# Fitting a nanobody to the helical face of HPr

This site on the phosphocarrier protein HPr from Mycoplasmatota mixes exposed hydrophobic side chains with polar side chains and backbone groups. A binder has to cover the greasy surface while compensating for the hydrogen bonds to water that it displaces. All structures and binding changes here are computed, not measured in the lab.

Target sequence: MEREFVVTNEQGIHARPATKLVQLANDFSADLDLLYKGSTVDLKSIMGVLSLGVTRGSLVVIRANGEDENEAIKQITKFFQELNN

Starting nanobody: QVQLVESGGGSVQAGGSLRLSCAASGRNFSLYELAWFRQAPGKERENVAVILPKGGTTYYAESVKGRFTISRDNAKNTVYLQMNSLKPEDTAVYYCAAAIVYRSPGGYYQVDIYWGQGTQVTVSS

The predicted pose of the binder on its target:
């Protein structure tokens, strides 16, 4: 399952939102990947997520595969909605 | 706080192998996410491999999948990078990194990231 998100907050996915996103991802058993500009990282990796340097205006894709993939995507969608506000 | 010291770098012919080690000092090594990064001349530092603290799940950059293996030994406070089938484009300074996420006294999550000094890997054709 994949879902696209546009990051519209001024600071992108910096340390504080990155840490929150990674902690959220670690609550799920599904494999979770973050895709950005042709790079793929494990969404459960704080150093992986930070290394992408996702900025304002960026399109990212979340790929989820596993038993709880639907709930994972639901909660990640909520994260991006809150980040963008 | 943790200090990281890399070793095992050197020169090797294309197709060869090297094993990097990174010794960590400090407490709670098993709680750290560990990673190898590399920086080639004129390029930005890039993540090569990650090993997560819980479960030991690994991640690899696409350029090294199937050739490199990250592992950790929590009893020795050491993380390793086994590099096989080396190519000239693997030439870089390799850095060990460790990260820990924790809840601060203010109740929000924080991350601390520690870096080693780096070890040179040179792959000649």
């Amino acid at each position: 399952m994949e879902r696209e998100f546009v990051v519209t907050n001024e600071q992108g996915i910096h340390a504080r939102p990155a840490t929150k996103l990674v902690q959220l991802a670690n609550d799920f058993s599904a494999d979770l990947d973050l895709l950005y500009k042709g790079s793929t990282v494990d969404l459960k990796s704080i150093m992986g997520v930070l290394s992408l340097g996702v900025t304002r205006g960026s399109l990212v894709v979340i790929r989820a595969n596993g038993e709880d993939e639907n709930e994972a995507i639901k909660q990640i969608t909520k994260f991006f909605q809150e980040l963008n506000n | 706080q943790v200090q990281l010291v890399e070793s095992g770098g050197g020169s090797v012919q294309a197709g060869g192998s090297l094993r990097l080690s990174c010794a960590a000092s400090g407490r709670n090594f098993s709680l750290y996410e560990l990673a190898w990064f590399r920086q080639a001349p004129g390029k930005e530092r890039e993540n090569v491999a990650v090993i997560l603290p819980k479960g030991g799940t690994t991640y690899y950059a696409e350029s090294v999948k199937g050739r490199f293996t990250i592992s950790r030994d929590n009893a020795k406070n050491t993380v390793y990078l086994q590099m096989n089938s080396l190519k000239p484009e693997d030439t870089a300074v390799y850095y060990c990194a460790a990260a820990i996420v924790y809840r601060s006294p203010g109740g929000y999550y924080q991350v601390d990231i520690y870096w080693g000094q780096g070890t040179q890997v040179t792959v000649s054709s």

Numbering is sequential along each chain, not by an antibody scheme. Initially, binder Ala35, Phe37, Ala97, Ala99 and Ile113 surround target Met47, while binder Glu33 hydrogen-bonds to target Ser45 and the neighboring backbone.

## 1. Y59A + A97G

Binder Tyr59 in CDR2 lies against target strand residues Thr40, Val41 and Asp42, hydrogen-bonding to the Thr40 backbone. Ala97 in CDR3 contacts target Met47.

The variant is predicted to improve binding and becomes the best design so far. Both shortened residues keep only marginal contact, but framework Trp115 now reaches target Met47. Removing a methyl group may make room for that packing, though neither edit is tested alone.

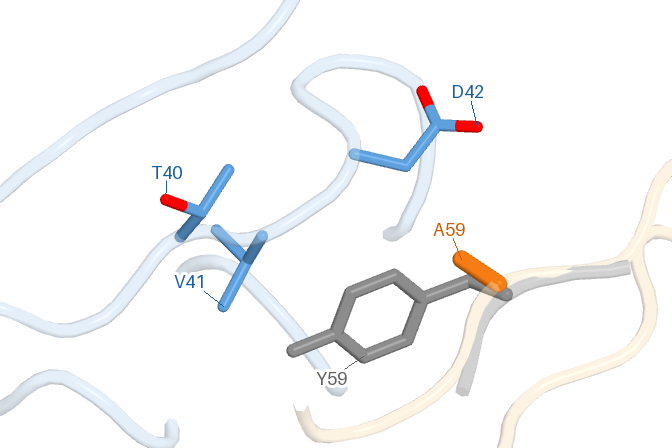
Y59A beside target Thr40, Val41 and Asp42, with the old side chain gray, the new one orange and target residues blue. These views use one predicted model apiece and draw its polar contacts as dashes; the discussion ignores those that don't recur across predictions.

## 2. L52I + A98R

Binder Leu52 in CDR2 rests on target loop residues Lys44 and Ser45, and Ala98 in CDR3 grazes target Met47.

This pair scores far below the best design so far. Ile52 keeps the loop contacts and adds target Asp42, while Arg98 stays peripheral. The contacts do not explain the loss, though arginine may fit poorly at the base of CDR3.

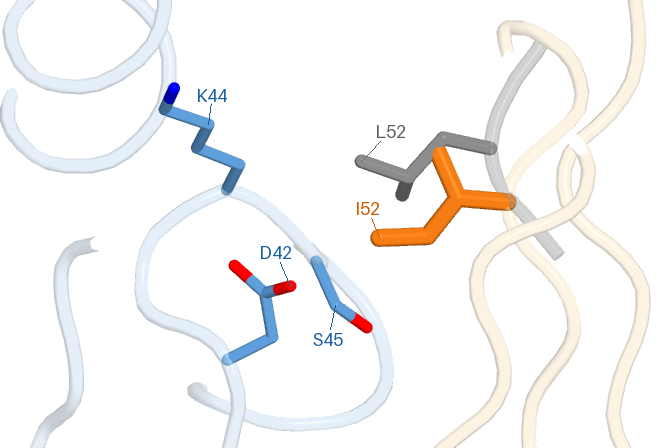
L52I beside target Asp42, Lys44 and Ser45.

## 3. A59Y + V111I

Binder Ala59, which only brushes target Asp42, returns to tyrosine. Val111 in CDR3, which contacts target Ile46, gains a carbon.

Predicted binding improves, and both edits are carried forward. In a shifted pose, Ile111 spans target Thr19, Val22, Gln23 and Ile46. Tyr59 meets target Val41 and Gly48 and hydrogen-bonds to the Asp42 backbone. Binder Phe37 moves from target Met47 and Ser51 to Leu50, binder Asn47 reaches target Ser51, and binder Val50 reaches target Met47. Binder Leu52 leaves target Lys44. Isoleucine plausibly fills the space between two helices better, but the restored tyrosine may contribute too.

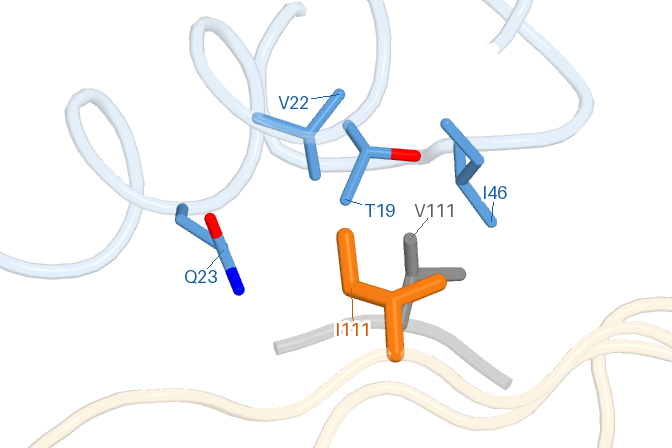
V111I beside target Thr19, Val22, Gln23 and Ile46, with the old binder superimposed on the new pose.

## 4. Q110F + I111N

Binder Gln110 in CDR3 skims target Gln23, while Ile111 bridges the two target helices.

The edits are predicted to impair binding severely. Phe110 remains marginal, Asn111 has no lasting contact, and binder Trp115 loses target Met47. A polar amide is probably a poor match for target Val22 and Ile46.

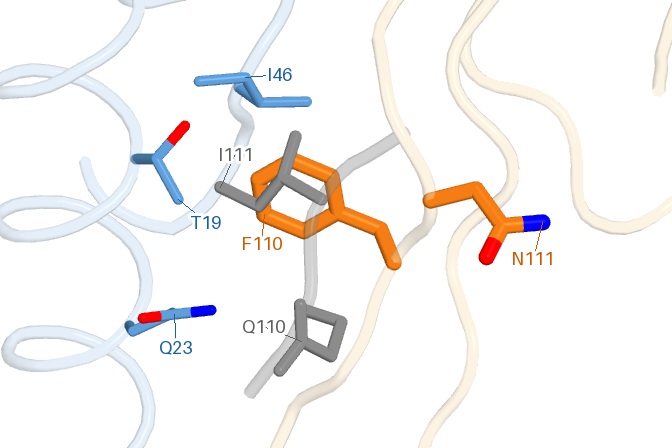
Q110F + I111N near target Thr19, Gln23 and Ile46, with the old binder superimposed on the new pose.

## 5. G97A + Q110E

Binder Gly97 and Gln110 make only glancing contact with target Met47 and Gln23, respectively.

The variant scores far below the best design so far. Ala97 presses against target Met47, and Glu110 disengages. The pose shifts, returning binder Phe37 to target Met47 and removing the contacts of binder Asn47 and Val50. The methyl may obstruct the favored arrangement, although the new charge could also matter.

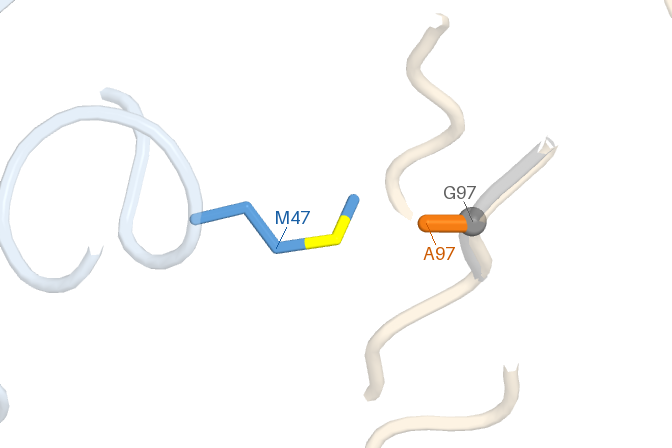
G97A beside target Met47, with the old binder superimposed on the new pose.

## 6. V50G + Y59S

In CDR2, binder Val50 touches target Met47, and Tyr59 engages target Val41, Asp42 and Gly48.

A large impairment of binding is predicted. Gly50 loses contact, Ser59 hardly reaches target Asp42, and the pose shifts, breaking the hydrogen bond from the binder's Tyr109 backbone to target Gln23. Together, the small residues probably leave too little surface to hold this orientation.

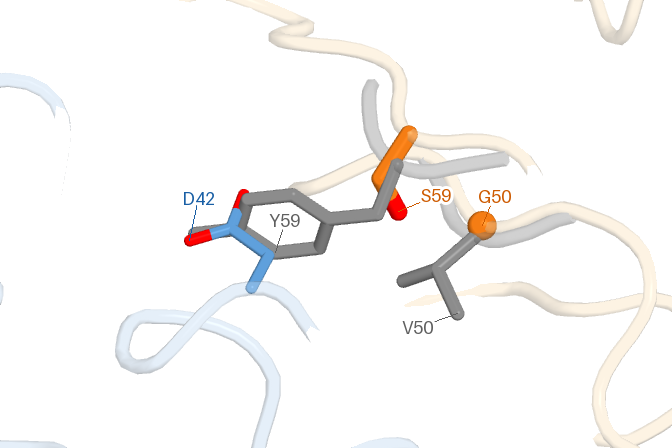
V50G + Y59S near target Asp42, with the old binder superimposed on the new pose.

## 7. E33L + L52Q

Binder Glu33 in CDR1 hydrogen-bonds to target Ser45 and the backbone of Ile46 and Met47. Binder Leu52 leans on the same serine.

Predicted binding is greatly impaired, and the pose is too uncertain to assign contacts. Leucine cannot accept hydrogen bonds from backbone amides at the start of a helix, a likely cost that cannot be separated from that of Gln52.

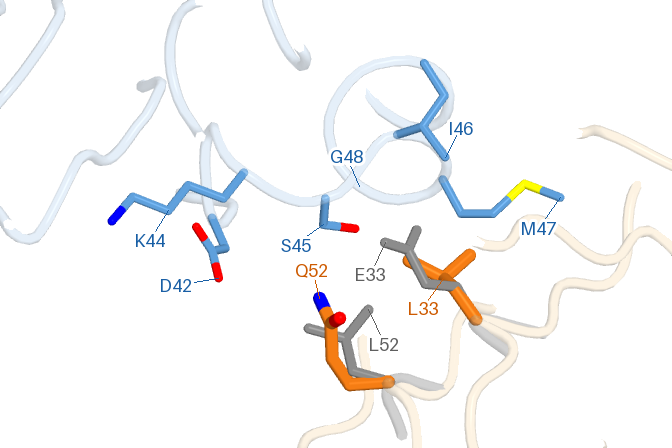
E33L + L52Q overlaid on the earlier pose, near target Ser45, Ile46 and Met47.

## 8. E33D + I113D

Binder Glu33 holds target Ser45 and the adjacent backbone, while Ile113 in CDR3 lightly touches target Ile46, Met47 and Leu50.

This variant scores far below the best design so far. Asp33 keeps the serine hydrogen bond but loses those to the backbone, and Asp113 makes no stable contact. Binder Tyr109 gains a hydrogen bond to the target's Asn26 backbone. Aspartate seems too short at 33, and its charge may be unwelcome near the hydrophobic patch at 113.

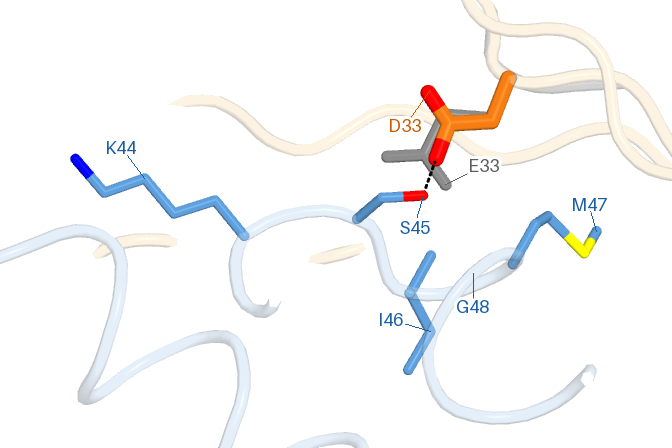
E33D beside target Lys44 through Gly48.

## 9. L31D + G55D

Neither binder Leu31 in CDR1 nor Gly55 in CDR2 consistently touches the target.

Predicted binding is essentially unchanged, and the edits are not kept. Neither aspartate engages the target, which probably explains why the charges are tolerated.

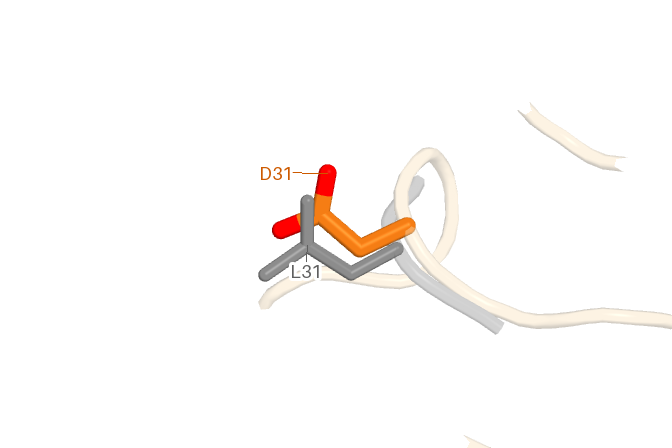
L31D, with no target residue close enough to draw.

## 10. L52T + V101T

Binder Leu52 contacts target Ser45, and Val101 in CDR3 grazes target Val22, Asn26, Lys44 and Ile46.

The two threonines are predicted to impair binding sharply. Thr52 loses contact, and Thr101 only brushes target Asn26. Less nonpolar cover at either position could be responsible.

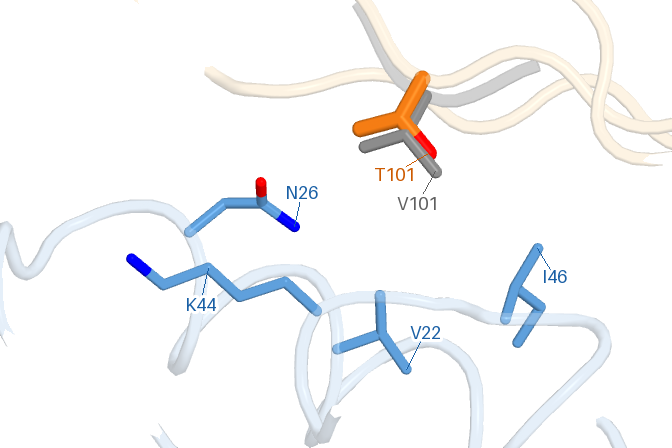
V101T beside target Val22, Asn26, Lys44 and Ile46.

## 11. E33V + L52H

Binder Glu33 and Leu52 both meet target Ser45, with the glutamate also bonding to the nearby backbone.

The result scores far below the best design so far, and no reliable pose emerges. Valine lacks both glutamate's reach and its hydrogen-bond acceptors, though the histidine may share the blame.

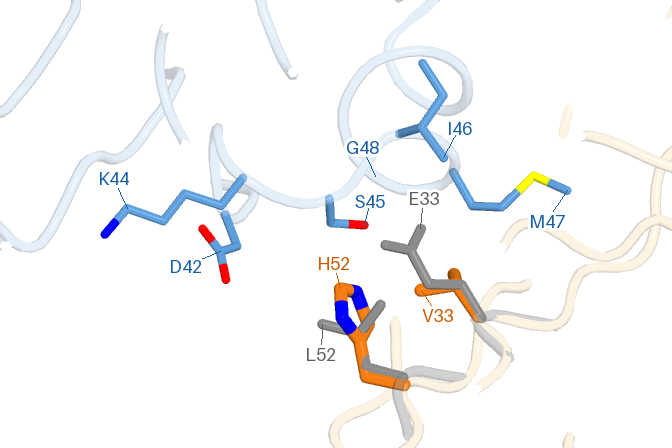
E33V + L52H overlaid on the earlier pose, near target Ser45, Ile46 and Met47.

## 12. L52S + I111H

Binder Leu52 sits against target Ser45, and Ile111 against target Thr19, Val22, Gln23 and Ile46.

Binding is predicted to be heavily impaired. Ser52 disengages as the pose shifts. His111 hydrogen-bonds to target Thr19 and contacts Ala15, Ile46 and Leu50, leaving Val22 and Gln23. The new polar bond apparently cannot make up for the packing lost at both positions.

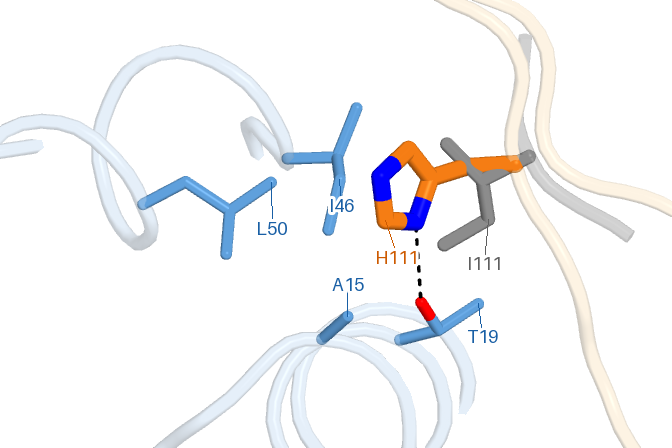
I111H beside target Ala15, Thr19, Ile46 and Leu50, with the old binder superimposed on the new pose.

## 13. A35V + A98Y

Binder Ala35 in CDR1 lies against target Met47, which binder Ala98 only skims.

This pair scores far below the best design so far and cannot be placed on the target with confidence. Added bulk may crowd the methionine's pocket or disturb the nanobody's own packing.

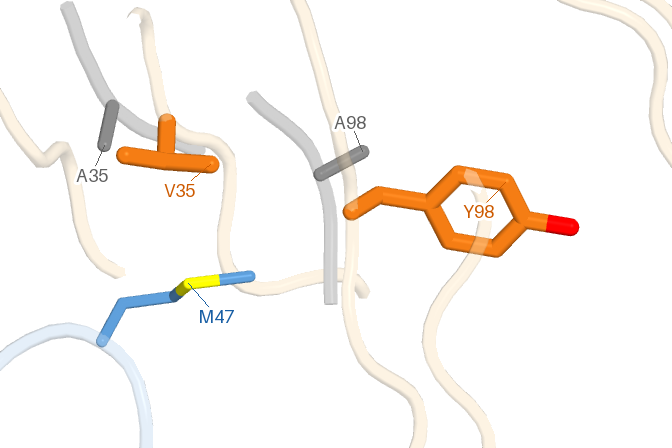
A35V + A98Y near target Met47.

## 14. A35P + L52W

Binder Ala35 contacts target Met47, and binder Leu52 contacts target Ser45.

The edits are predicted to impair binding greatly. Pro35 still meets target Met47, while Trp52 hydrogen-bonds to target Ser45 and covers Met47 and Gly48. However, binder Tyr59 leaves the target strand for Ser51, and binder Phe37 loses target Leu50. The indole may displace its neighbors, or proline may distort the binder's backbone.

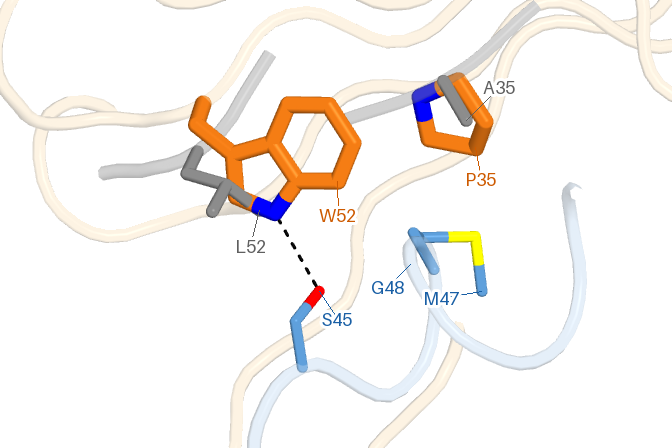
A35P + L52W beside target Ser45, Met47 and Gly48.

## 15. A99P + Y109D

In CDR3, Ala99 contacts target Met47. Binder Tyr109 lies over target Gln23 and Asn26, with its backbone hydrogen-bonded to that glutamine.

The variant scores far below the best design so far, without a trustworthy pose. Proline may bend CDR3 unfavorably, while aspartate removes an aromatic surface and could repel target Asp27.

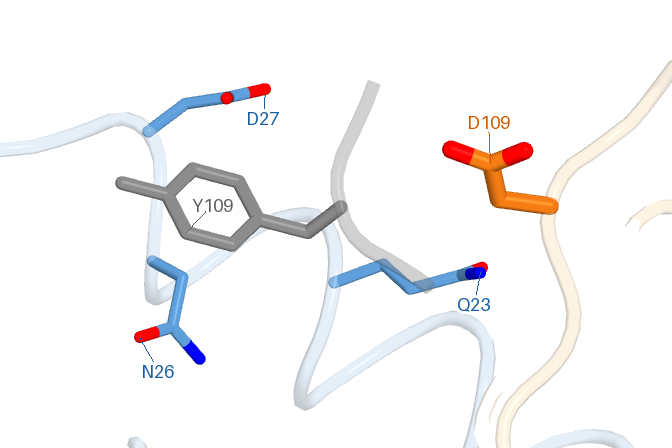
Y109D overlaid on the earlier pose, near target Gln23, Asn26 and Asp27.

## 16. A98L + V101A

Binder Ala98 lightly touches target Met47, as binder Val101 does target Val22, Asn26, Lys44 and Ile46.

The pair is predicted to impair binding. Leu98 stays marginal and Ala101 loses contact. Yet binder Arg103 gains a salt bridge to target Asp27 and a hydrogen bond to the Asn26 backbone, and binder Ile113 settles on target Ile46. The contacts alone do not explain the decline.

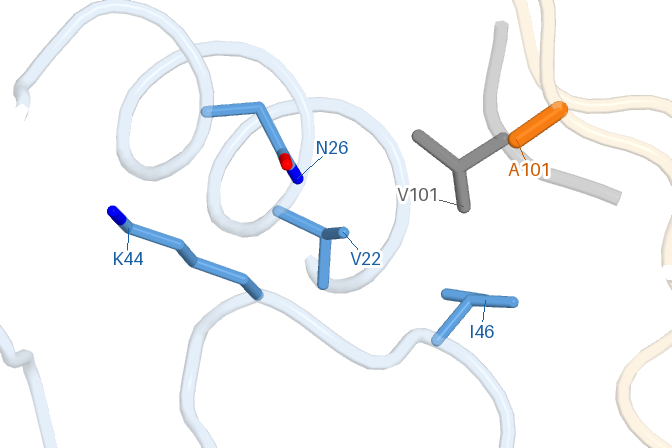
V101A beside target Val22, Asn26, Lys44 and Ile46.

## The resulting design and what HPr wants

Variant 3 is the best overall and scores far above the starting nanobody. With Tyr59 restored, its net change is A97G + V111I.

Final sequence: QVQLVESGGGSVQAGGSLRLSCAASGRNFSLYELAWFRQAPGKERENVAVILPKGGTTYYAESVKGRFTISRDNAKNTVYLQMNSLKPEDTAVYYCGAAIVYRSPGGYYQIDIYWGQGTQVTVSS

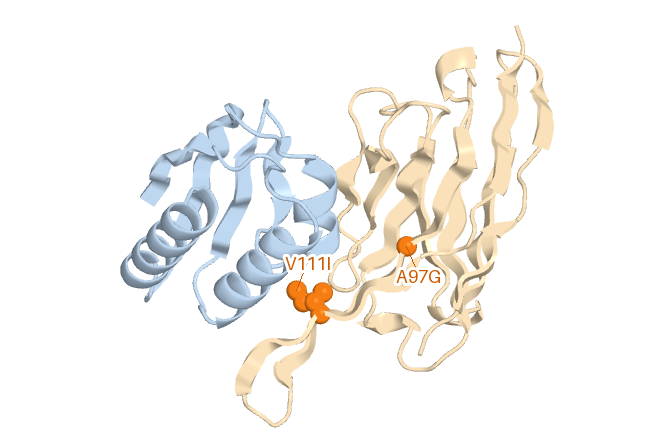
The final complex, with the target pale blue, the binder pale orange and side chains that differ from the start as orange spheres.

The predictions favor a nonpolar pocket around target Met47, lined by binder Ala35, Val50, Ala99 and Trp115, with small residues at 97 and 98. Beside it, they favor glutamate at binder position 33, long enough to reach both target Ser45 and the helix backbone, and leucine at 52.

On one flank, binder Ile111 supplies aliphatic bulk between the target helices, and Tyr109 covers target Gln23 and Asn26. Binder Tyr59 holds the target strand on the other, while framework Phe37 and Asn47 meet target Leu50 and Ser51.

The predictions disfavor variants that shorten or remove the acid at binder position 33, replace Leu52, make 111 polar, strip the tyrosines, or put bulk or proline around the pocket. Added charge appears tolerated at 31 and 55, outside the interface. Because the edits come in pairs, these preferences for individual positions remain inferences.